Q: The target is a pyridoxamine 5'-phosphate oxidase N-terminal domain-containing protein from Bacillales: MKTDTNALSPAVIDQLQGEKLMFAVTANEDNEIYSTAISWLAAVNDHLIRFAISPKSPLIRNISQRPKMQILFAIPEHTLAITGTARVQSDPIPDMPFPMLCVELAINRVDDIMFYGGVVTSEPKYMKTYAADLSKKLDTAIYTALRKPE

The starting design is a 92-residue minibinder: SNMTKEEAIAELKRLEEEAQAAFDKRMAEEAEEEDPESDDNGKDENDPMRIFIEYLSAAVQAEALAEKGELNDEFEEKLQAAKELIERLKAQ

Computed backbone of the complex, before any changes:
């Protein structure tokens, strides 16, 4: 079943509320592609996603040159490529012990990219390699910033 | 260690100030670096961000133990790990 081409469905918004393993794809002005995994992402509404990234990431350089990017993920019922236009918020995310930037992604298109005859049966799992108490503190600061209303 | 809970918490706060200062200094030095082949994705074992996150992980665990009054071998292990990570951060 194909999804809407320019907005997130309510079900996808509910799924994109943190702790998903997702992939961000950008390109520089020379069309060199940079891909990275992220998890600090939240859907704000049907047309806006926010995610956190280090200011040192090549992603930040790339979107300053070419703001179009994709987020890709595969979970049961939703194997999607989300294409949008990125903008970096002017202030770093507050209450972090190290700098993290908030990137806003204005959604241009949502594509169902699952091949016919297949279905995803489980989503990828990952774990933080640092203490759970630290993870909780960082996640609180990040998701408070990412989930602010538009 | 024969530390009281209060002394352990005070020591952890002192270490936090020391670690933050060392990290800020390293980040400032790296911001002035202009080597274009220095594409750092944060996976170098000597990357100050990686070292600082490891420090934070150890320090949070030590603090949790100290707040419970559990100044045991595990507390000492985390405290020592935090101190060693601060020294690595300064050595970079």
């Amino acid at each position: 079943m194909k999804t809407d081409t320019n907005a997130l469905s309510p079900a996808v918004i509910d799924q994109l509320q943190g702790e998903k393993l997702m992939f961000a794809v950008t390109a520089n002005e020379d069309n060199e592609i940079y891909s990275t995994a992220i998890s600090w992402l939240a859907a704000v509404n049907d047309h806006l996603i926010r995610f956190a990234i280090s200011p040192k990431s090549p992603l930040i350089r790339n979107i300053s040159q070419r703001p179009k990017m994709q987020i890709l993920f595969a979970i049961p019922e939703h194997t999607l490529a989300i294409t949008g236009t990125a903008r970096v918020q002017s202030d770093p995310i507050p209450d972090m012990p190290f700098p993290m930037l908030c990137v806003e992604l204005a959604i241009n298109r949502v594509d169902d990219i699952m091949f016919y005859g297949g279905v995803v049966t489980s989503e990828p799992k990952y774990m933080k390699t640092y203490a759970a108490d630290l993870s909780k503190k960082l996640d609180t600061a990040i998701y408070t910033a990412l989930r602010k209303p538009e | 260690s024969n530390m009281t809970k209060e002394e352990a918490i005070a020591e952890l706060k002192r270490l936090e100030e020391e670690a933050q200062a060392a990290f800020d200094k390293r980040m400032a030095e790296e911001a002035e670096e202009e080597d274009p082949e220095s594409d750092d994705n944060g996976k170098d074992e000597n990357d100050p961000m990686r070292i600082f996150i490891e420090y934070l992980s150890a320090a949070v665990q030590a603090e949790a133990l100290a707040e419970k009054g559990e100044l045991n071998d595990e507390f000492e292990e985390k405290l020592q790990a935090a101190k060693e990570l601060i020294e690595r951060l300064k050595a970079q």

What does the site look like?

A: The target offers a loop around K56, a hydrophobic loop from P97 to M100, and a stretch from Y130 to K137 that runs into a helix. Its strand residues Y34 and T36 also line the site. All structures and effects described here come from computation, not experiment.

Q: The first step is E30→S/S57→Q. Binder E30, in helix 1, forms a salt bridge with target K56. Binder S57, in helix 2, rests against target Y130 and hydrogen-bonds to the backbone of target A131. Can I order this without worrying about losing binding?

A: No, predicted binding drops sharply. The variant has no reliable pose, so contacts cannot show which mutation is responsible. The starting design remains the baseline.

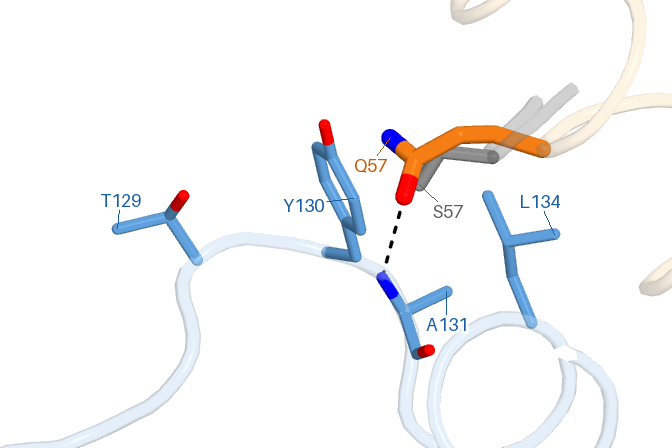
Binder S57→Q, with the old side chain in gray, the new one in orange, and target T129, Y130, A131 and L134 in blue. These views use one predicted model apiece and draw its polar contacts as dashes; the discussion ignores those that don't recur across predictions.

Q: E30→D shortens the binder's acid that pairs with target K56. Does this variant outperform the baseline?

A: No, they are predicted to perform alike, and the baseline stays. The aspartate only grazes target K56, which suggests that this salt bridge contributes little, as is common for ion pairs exposed to water.

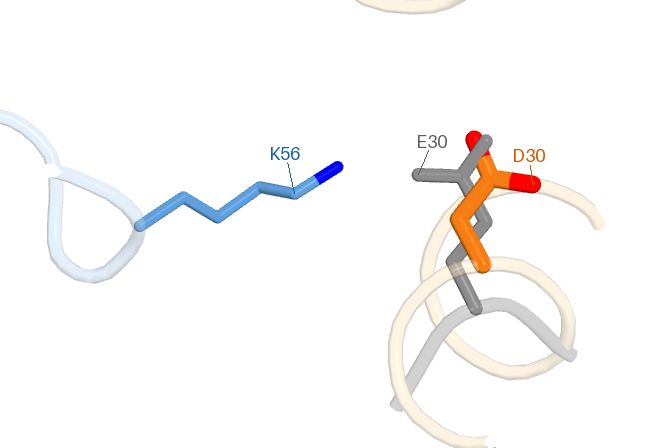
Binder E30→D beside target K56.

Q: Binder D47, in the loop, also pairs with target K56, while V60 in helix 2 lies against target D133 and L134. Does D47→K/V60→T leave binding intact?

A: Yes, predicted binding is essentially untouched, and neither mutation is kept. Threonine, similar in shape to valine, holds the same contacts. The lysine finds no steady partner, and binder E30 loses its salt bridge too, so both bridges seem dispensable in this design.

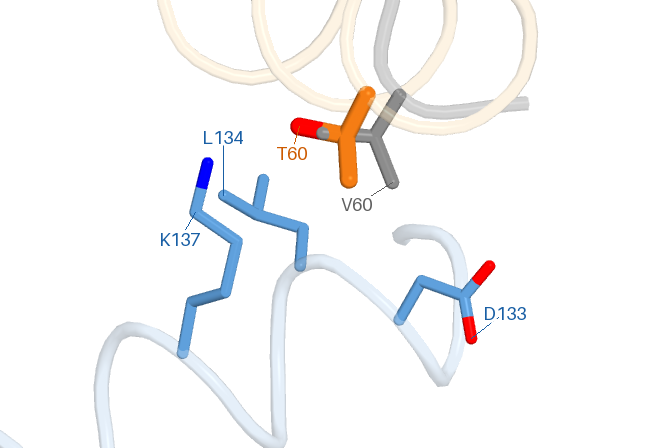
Binder V60→T near target D133, L134 and K137.

Q: Binder F23, in helix 1, sits against target F98 and P99. Does F23→L retain, exceed or fall short of the baseline's binding?

A: It is predicted to fall short, so F23 stays. There is no dependable pose to inspect, but the smaller leucine may cover those two target rings less well than phenylalanine does.

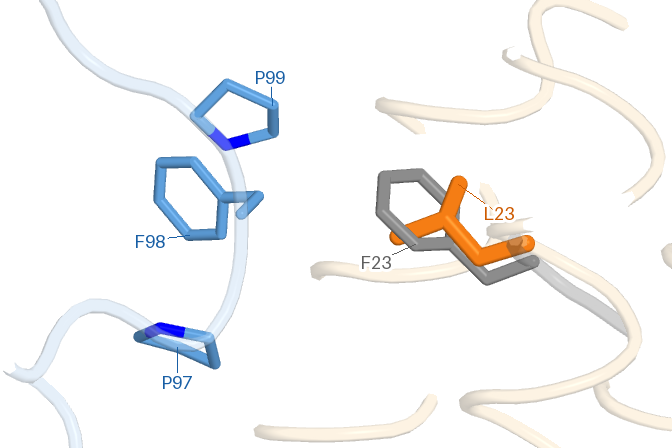
Binder F23→L near target P97, F98 and P99.

Q: I'm thinking about I53→V/A64→G in the binder's helix 2. I53 contacts target F98 and Y130, and A64 just brushes target D133. Worth it?

A: Not for binding; no change is expected, and the baseline stands. Valine still reaches both target aromatics, while glycine makes no lasting contact. A slightly smaller branched side chain apparently suffices at position 53.

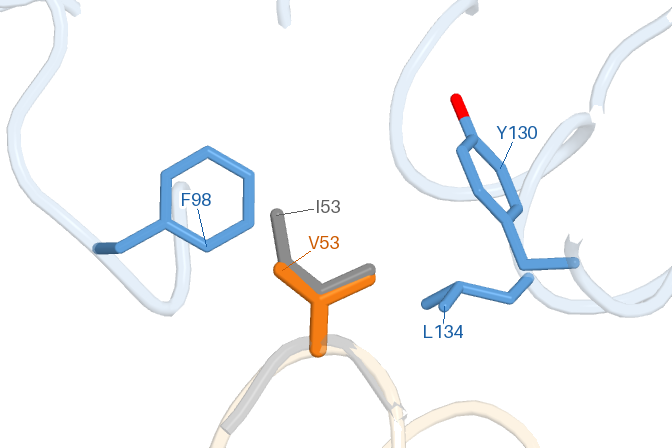
Binder I53→V near target F98, Y130 and L134.

Q: I53→Y/Q61→N replaces that same isoleucine against target F98 and Y130, along with binder Q61, which touches target A131 from helix 2. Where does it land relative to the baseline?

A: Below it in predicted binding, so it is set aside. Tyrosine might crowd the target's aromatics, but with two mutations and no trustworthy pose, that is only a guess.

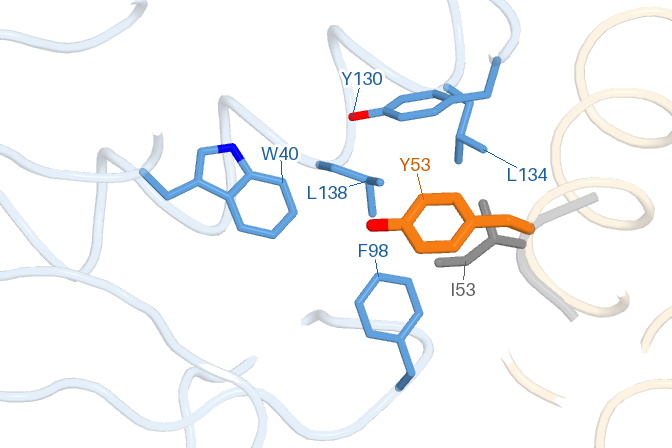
Binder I53→Y among target W40, F98, Y130, L134 and L138.

Q: Binder E37 sits in the loop with no steady hold on the target. Can I order E37→Y without risking binding?

A: Yes, binding is predicted to improve, and this becomes the baseline. The tyrosine lies across target K56, S57, P58, I60 and R61. Its broad ring probably buries surface that the flexible, charged glutamate leaves open, giving the loop a new foothold.

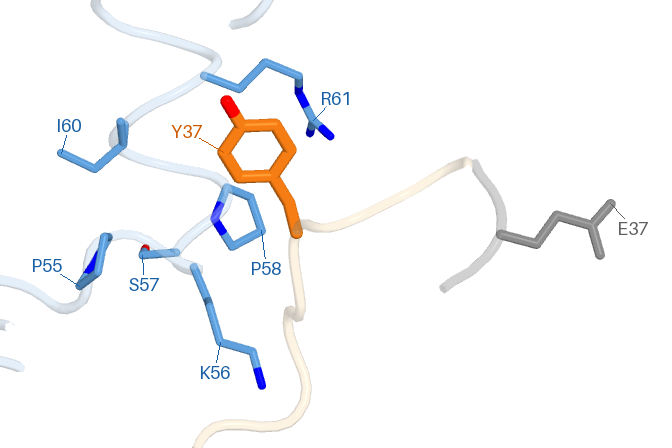
Binder E37→Y, with the old binder overlaid on the new pose, near target P55, K56, S57, P58, I60 and R61.

Q: D47→T/I53→F changes the binder's aspartate paired with target K56 and its isoleucine against target F98 and Y130. Does it outperform the new baseline?

A: No, it is predicted to underperform and is dropped. Threonine makes no steady contact. Phenylalanine keeps both aromatic partners and adds target L134 and L138, but binder F52 comes off target F98, and binder S57 off target Y130. The larger ring may displace its neighbours, though this step does not isolate it.

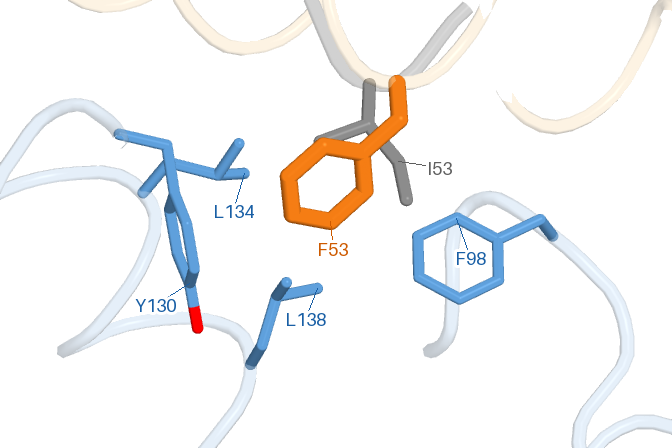
Binder I53→F near target F98, Y130, L134 and L138.

Q: Binder S57 touches target Y130 and bonds to the target's A131 backbone, and binder V60 meets target D133 and L134. Does S57→D/V60→Y leave binding intact?

A: Yes, and it improves predicted binding, so both join Y37 in the baseline. Aspartate preserves the serine's contacts, and tyrosine keeps the valine's while reaching target K137. Binder D39 gains hydrogen bonds to target S54 and K56, although some packing is lost, including binder I53 against target Y130. A charged hydrogen-bond acceptor and a broader ring could each help; their shares cannot be separated.

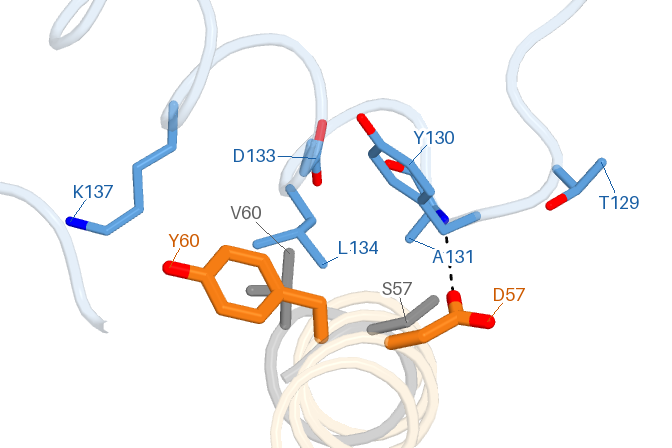
Binder S57→D/V60→Y near target T129, Y130, A131, D133, L134 and K137.

Q: Binder G42, in the loop, has no stable contact, while M49 in helix 2 leans on target F98 and P99. Does G42→F/M49→S retain, exceed or fall short of the baseline's binding?

A: It exceeds it in the predictions, and both mutations carry forward. Phenylalanine settles against target S54, F98 and M100, while serine scarcely reaches the methionine's former partners. Binder D39 and D40 gain hydrogen bonds to target S57 and T36, respectively. The ring plausibly anchors the loop on the hydrophobic patch, and the smaller serine may leave it room.

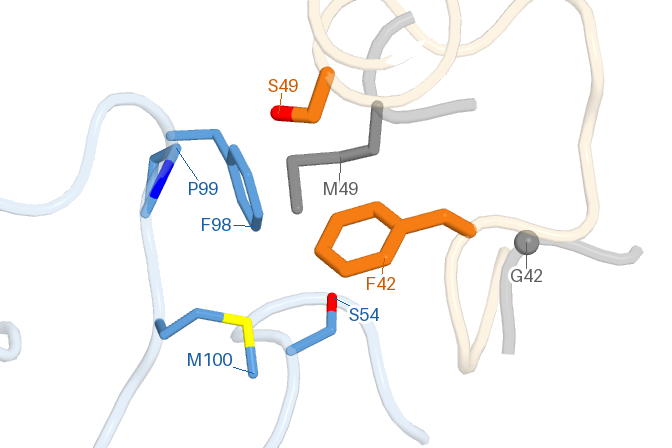
Binder G42→F/M49→S near target S54, F98, P99 and M100.

Q: I'm considering D57→Y for the binder. The aspartate contacts target Y130 and hydrogen-bonds to the target's A131 backbone. Worth it?

A: Probably not; binding is predicted to fall steeply, so D57 stays. Tyrosine touches target Y130 and L134, but the backbone hydrogen bond disappears. The position seems to need a compact acceptor, and extra packing does not appear to compensate.

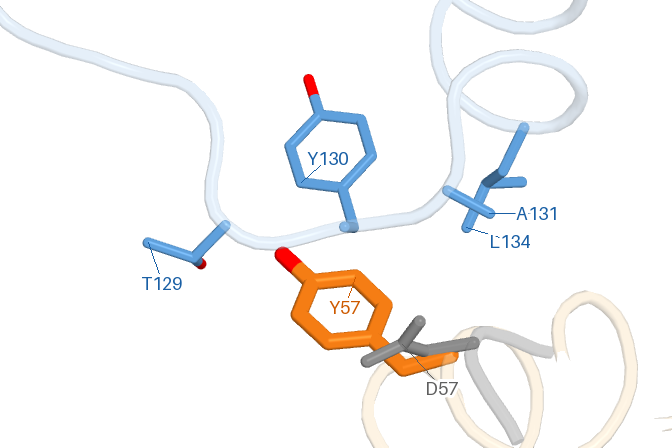
Binder D57→Y near target T129, Y130, A131 and L134.

Q: Binder F42 rests on target S54, F98 and M100, and binder Y60 on target D133 and L134. Where does F42→P/Y60→D land relative to the baseline?

A: Far below it in predicted binding, so neither is kept. Proline has no steady contact. Aspartate forms a salt bridge with target K137 but sits close to the like charge of target D133. Losing two aromatic surfaces, perhaps with added repulsion, likely outweighs the new bridge.

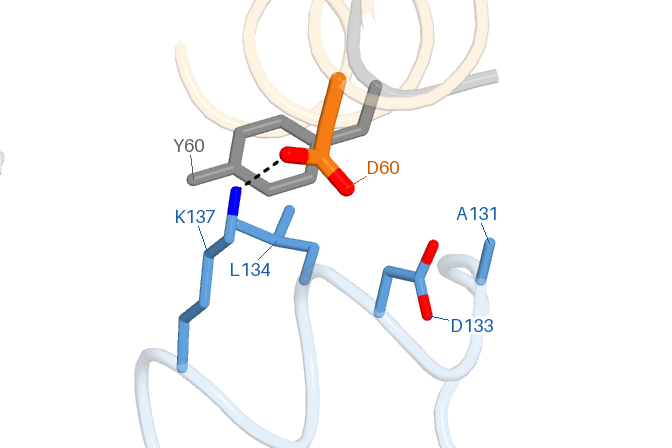
Binder Y60→D near target A131, D133, L134 and K137.

Q: Binder Y37 now lies against target S57, I60 and R61, while binder Q61 only skims target A131. Can I order Y37→Q/Q61→F without worrying about binding?

A: No, binding is expected to drop, and the baseline holds. The new phenylalanine meets target Y130 and A131, but glutamine at 37 merely grazes target K56. Since Y37 helps when introduced alone, its removal is the likelier cause.

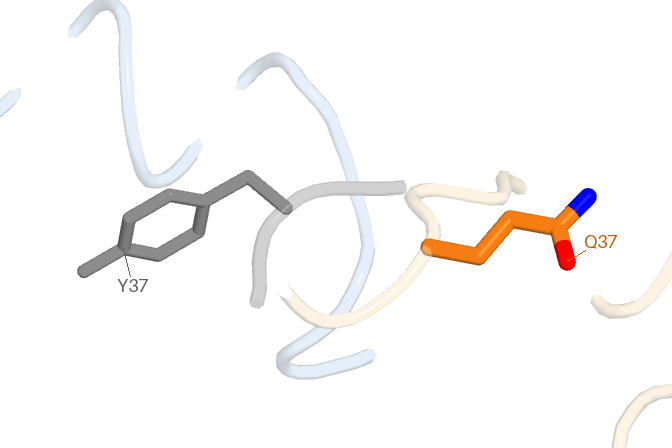
Binder Y37→Q, with the old binder overlaid on the new pose and no target residue close enough to draw.

Q: Binder S49 lightly touches target F98 and P99, and binder Y60 covers target D133 and L134. Does S49→I/Y60→V retain, exceed or fall short of the baseline's binding?

A: It is predicted to fall far short and is discarded. Isoleucine fills in against target F98 and P99, but valine makes only glancing contact with target A131, D133 and L134. The backbone bond between binder D39 and target S57 also goes. The missing ring, renewed bulk at 49, or both could be responsible.

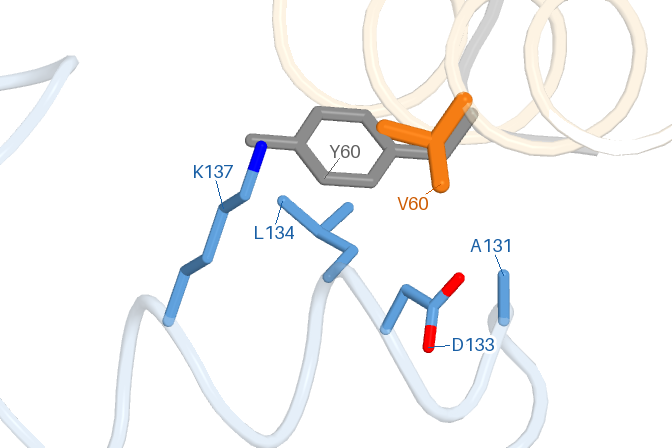
Binder Y60→V near target A131, D133, L134 and K137.

Q: What about F52→L in the binder's helix 2, where the phenylalanine sits against target P97? Worth it?

A: Not for binding; the prediction is about the same, so F52 remains. Leucine also contacts target P97, suggesting that a hydrophobic side chain serves here without being aromatic.

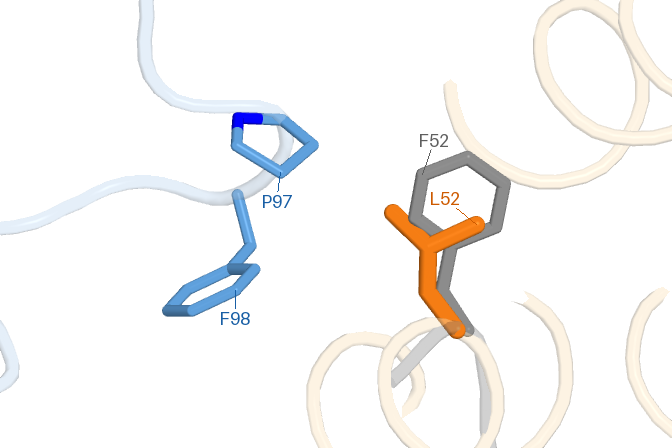
Binder F52→L near target P97 and F98.

Q: In the binder's loop, N41 hydrogen-bonds to target T36 and the target's A37 backbone, and D47 lies against target K56 in a salt bridge. Where does N41→Y/D47→N land relative to the baseline?

A: Far below it in computed binding, leaving the baseline unchanged. Tyrosine trades those bonds for packing against target S54 and K56, and asparagine at 47 has no steady partner. Binder D39 loses its backbone bond to target S57, and binder D40 lets go of target Y34. Because an earlier design tolerates losing D47, disruption of the loop's hydrogen bonds by Y41 is the likelier cause, though unproven.

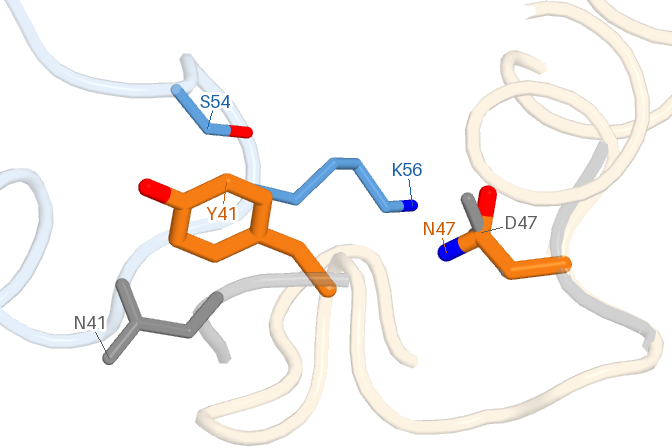
Binder N41→Y/D47→N, with the old binder overlaid on the new pose, near target S54 and K56.

Q: Binder E30 touches and pairs with target K56, while binder D57 meets target Y130 and bonds to the target's A131 backbone. Can I order E30→A/D57→I without losing binding?

A: No, a large drop is predicted, so both original residues stay. Alanine hardly reaches target K56. Isoleucine still touches target Y130, but its side chain cannot hydrogen-bond. That echoes D57→Y and points to the lost bond, although the alanine may contribute.

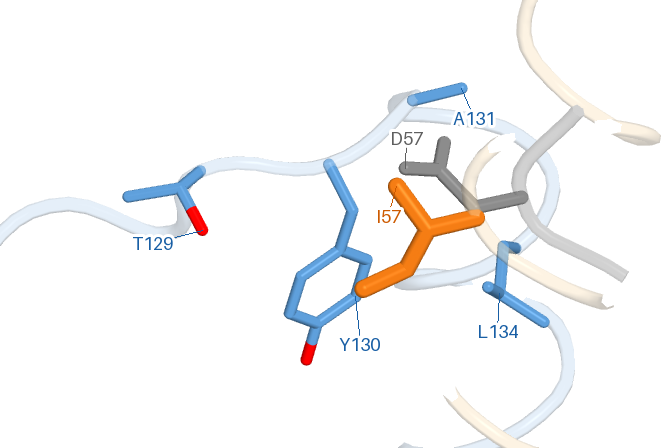
Binder D57→I near target T129, Y130, A131 and L134.

Q: F42→A changes the binder's loop residue against target S54, F98 and M100. Does this variant outperform the baseline?

A: No, it is predicted to underperform by a wide margin and is not kept. Alanine makes no steady contact, and binder D39 and D40 lose contacts with target S57 and Y34, respectively. This single mutation isolates the ring's importance and supports the idea that it holds the surrounding loop in place.

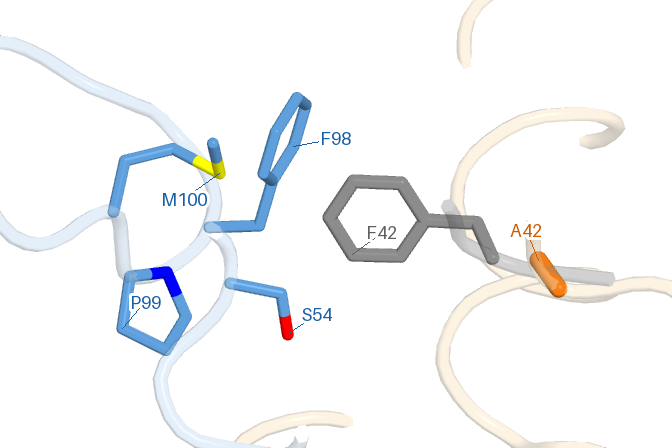
Binder F42→A near target S54, F98, P99 and M100.

Q: Which design comes out best overall?

A: The one carrying E37→Y/G42→F/M49→S/S57→D/V60→Y, which has a confidently modelled interface and far better predicted binding than the start. Its sequence is: SNMTKEEAIAELKRLEEEAQAAFDKRMAEEAEEEDPYSDDNFKDENDPSRIFIEYLDAAYQAEALAEKGELNDEFEEKLQAAKELIERLKAQ

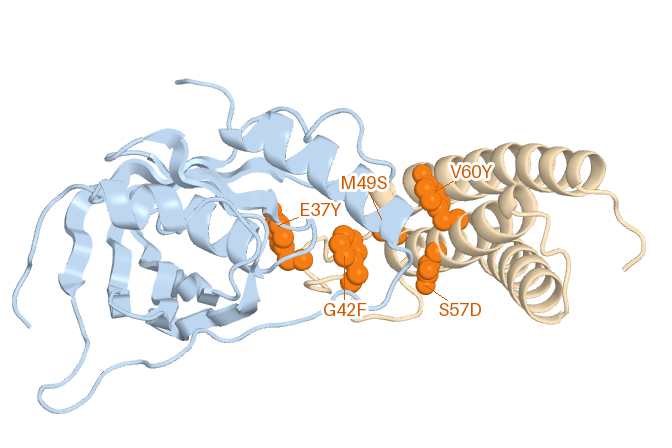
The whole final complex, with the target in pale blue, the binder in pale orange, and side chains that differ from the start as orange spheres.

Q: What does this target want from a binder?

A: The predictions favor a loop with two aromatic anchors: binder F42 against target F98 and M100, and binder Y37 against target I60 and R61. Between them, binder S38 and D39 bond to the target's backbone around K56, while binder D40 and N41 bond to the target strand around T36.

On the binder's helices, they favor phenylalanine over leucine at 23 and a modest branched side chain at 53, both facing target F98. Position 57 suits a small acceptor for the target's A131 backbone, and 52 takes either phenylalanine or leucine against target P97. Tyrosine at 60 and serine at 49 are also favored, though only on evidence from paired mutations.

They argue against removing the loop's rings or putting a large or nonpolar side chain at 57 and, less certainly, against aromatics at 41 or 53. Salt bridges to target K56 look secondary, at least in the starting design, and added packing is no predicted gain when it costs the hydrogen bond to target A131.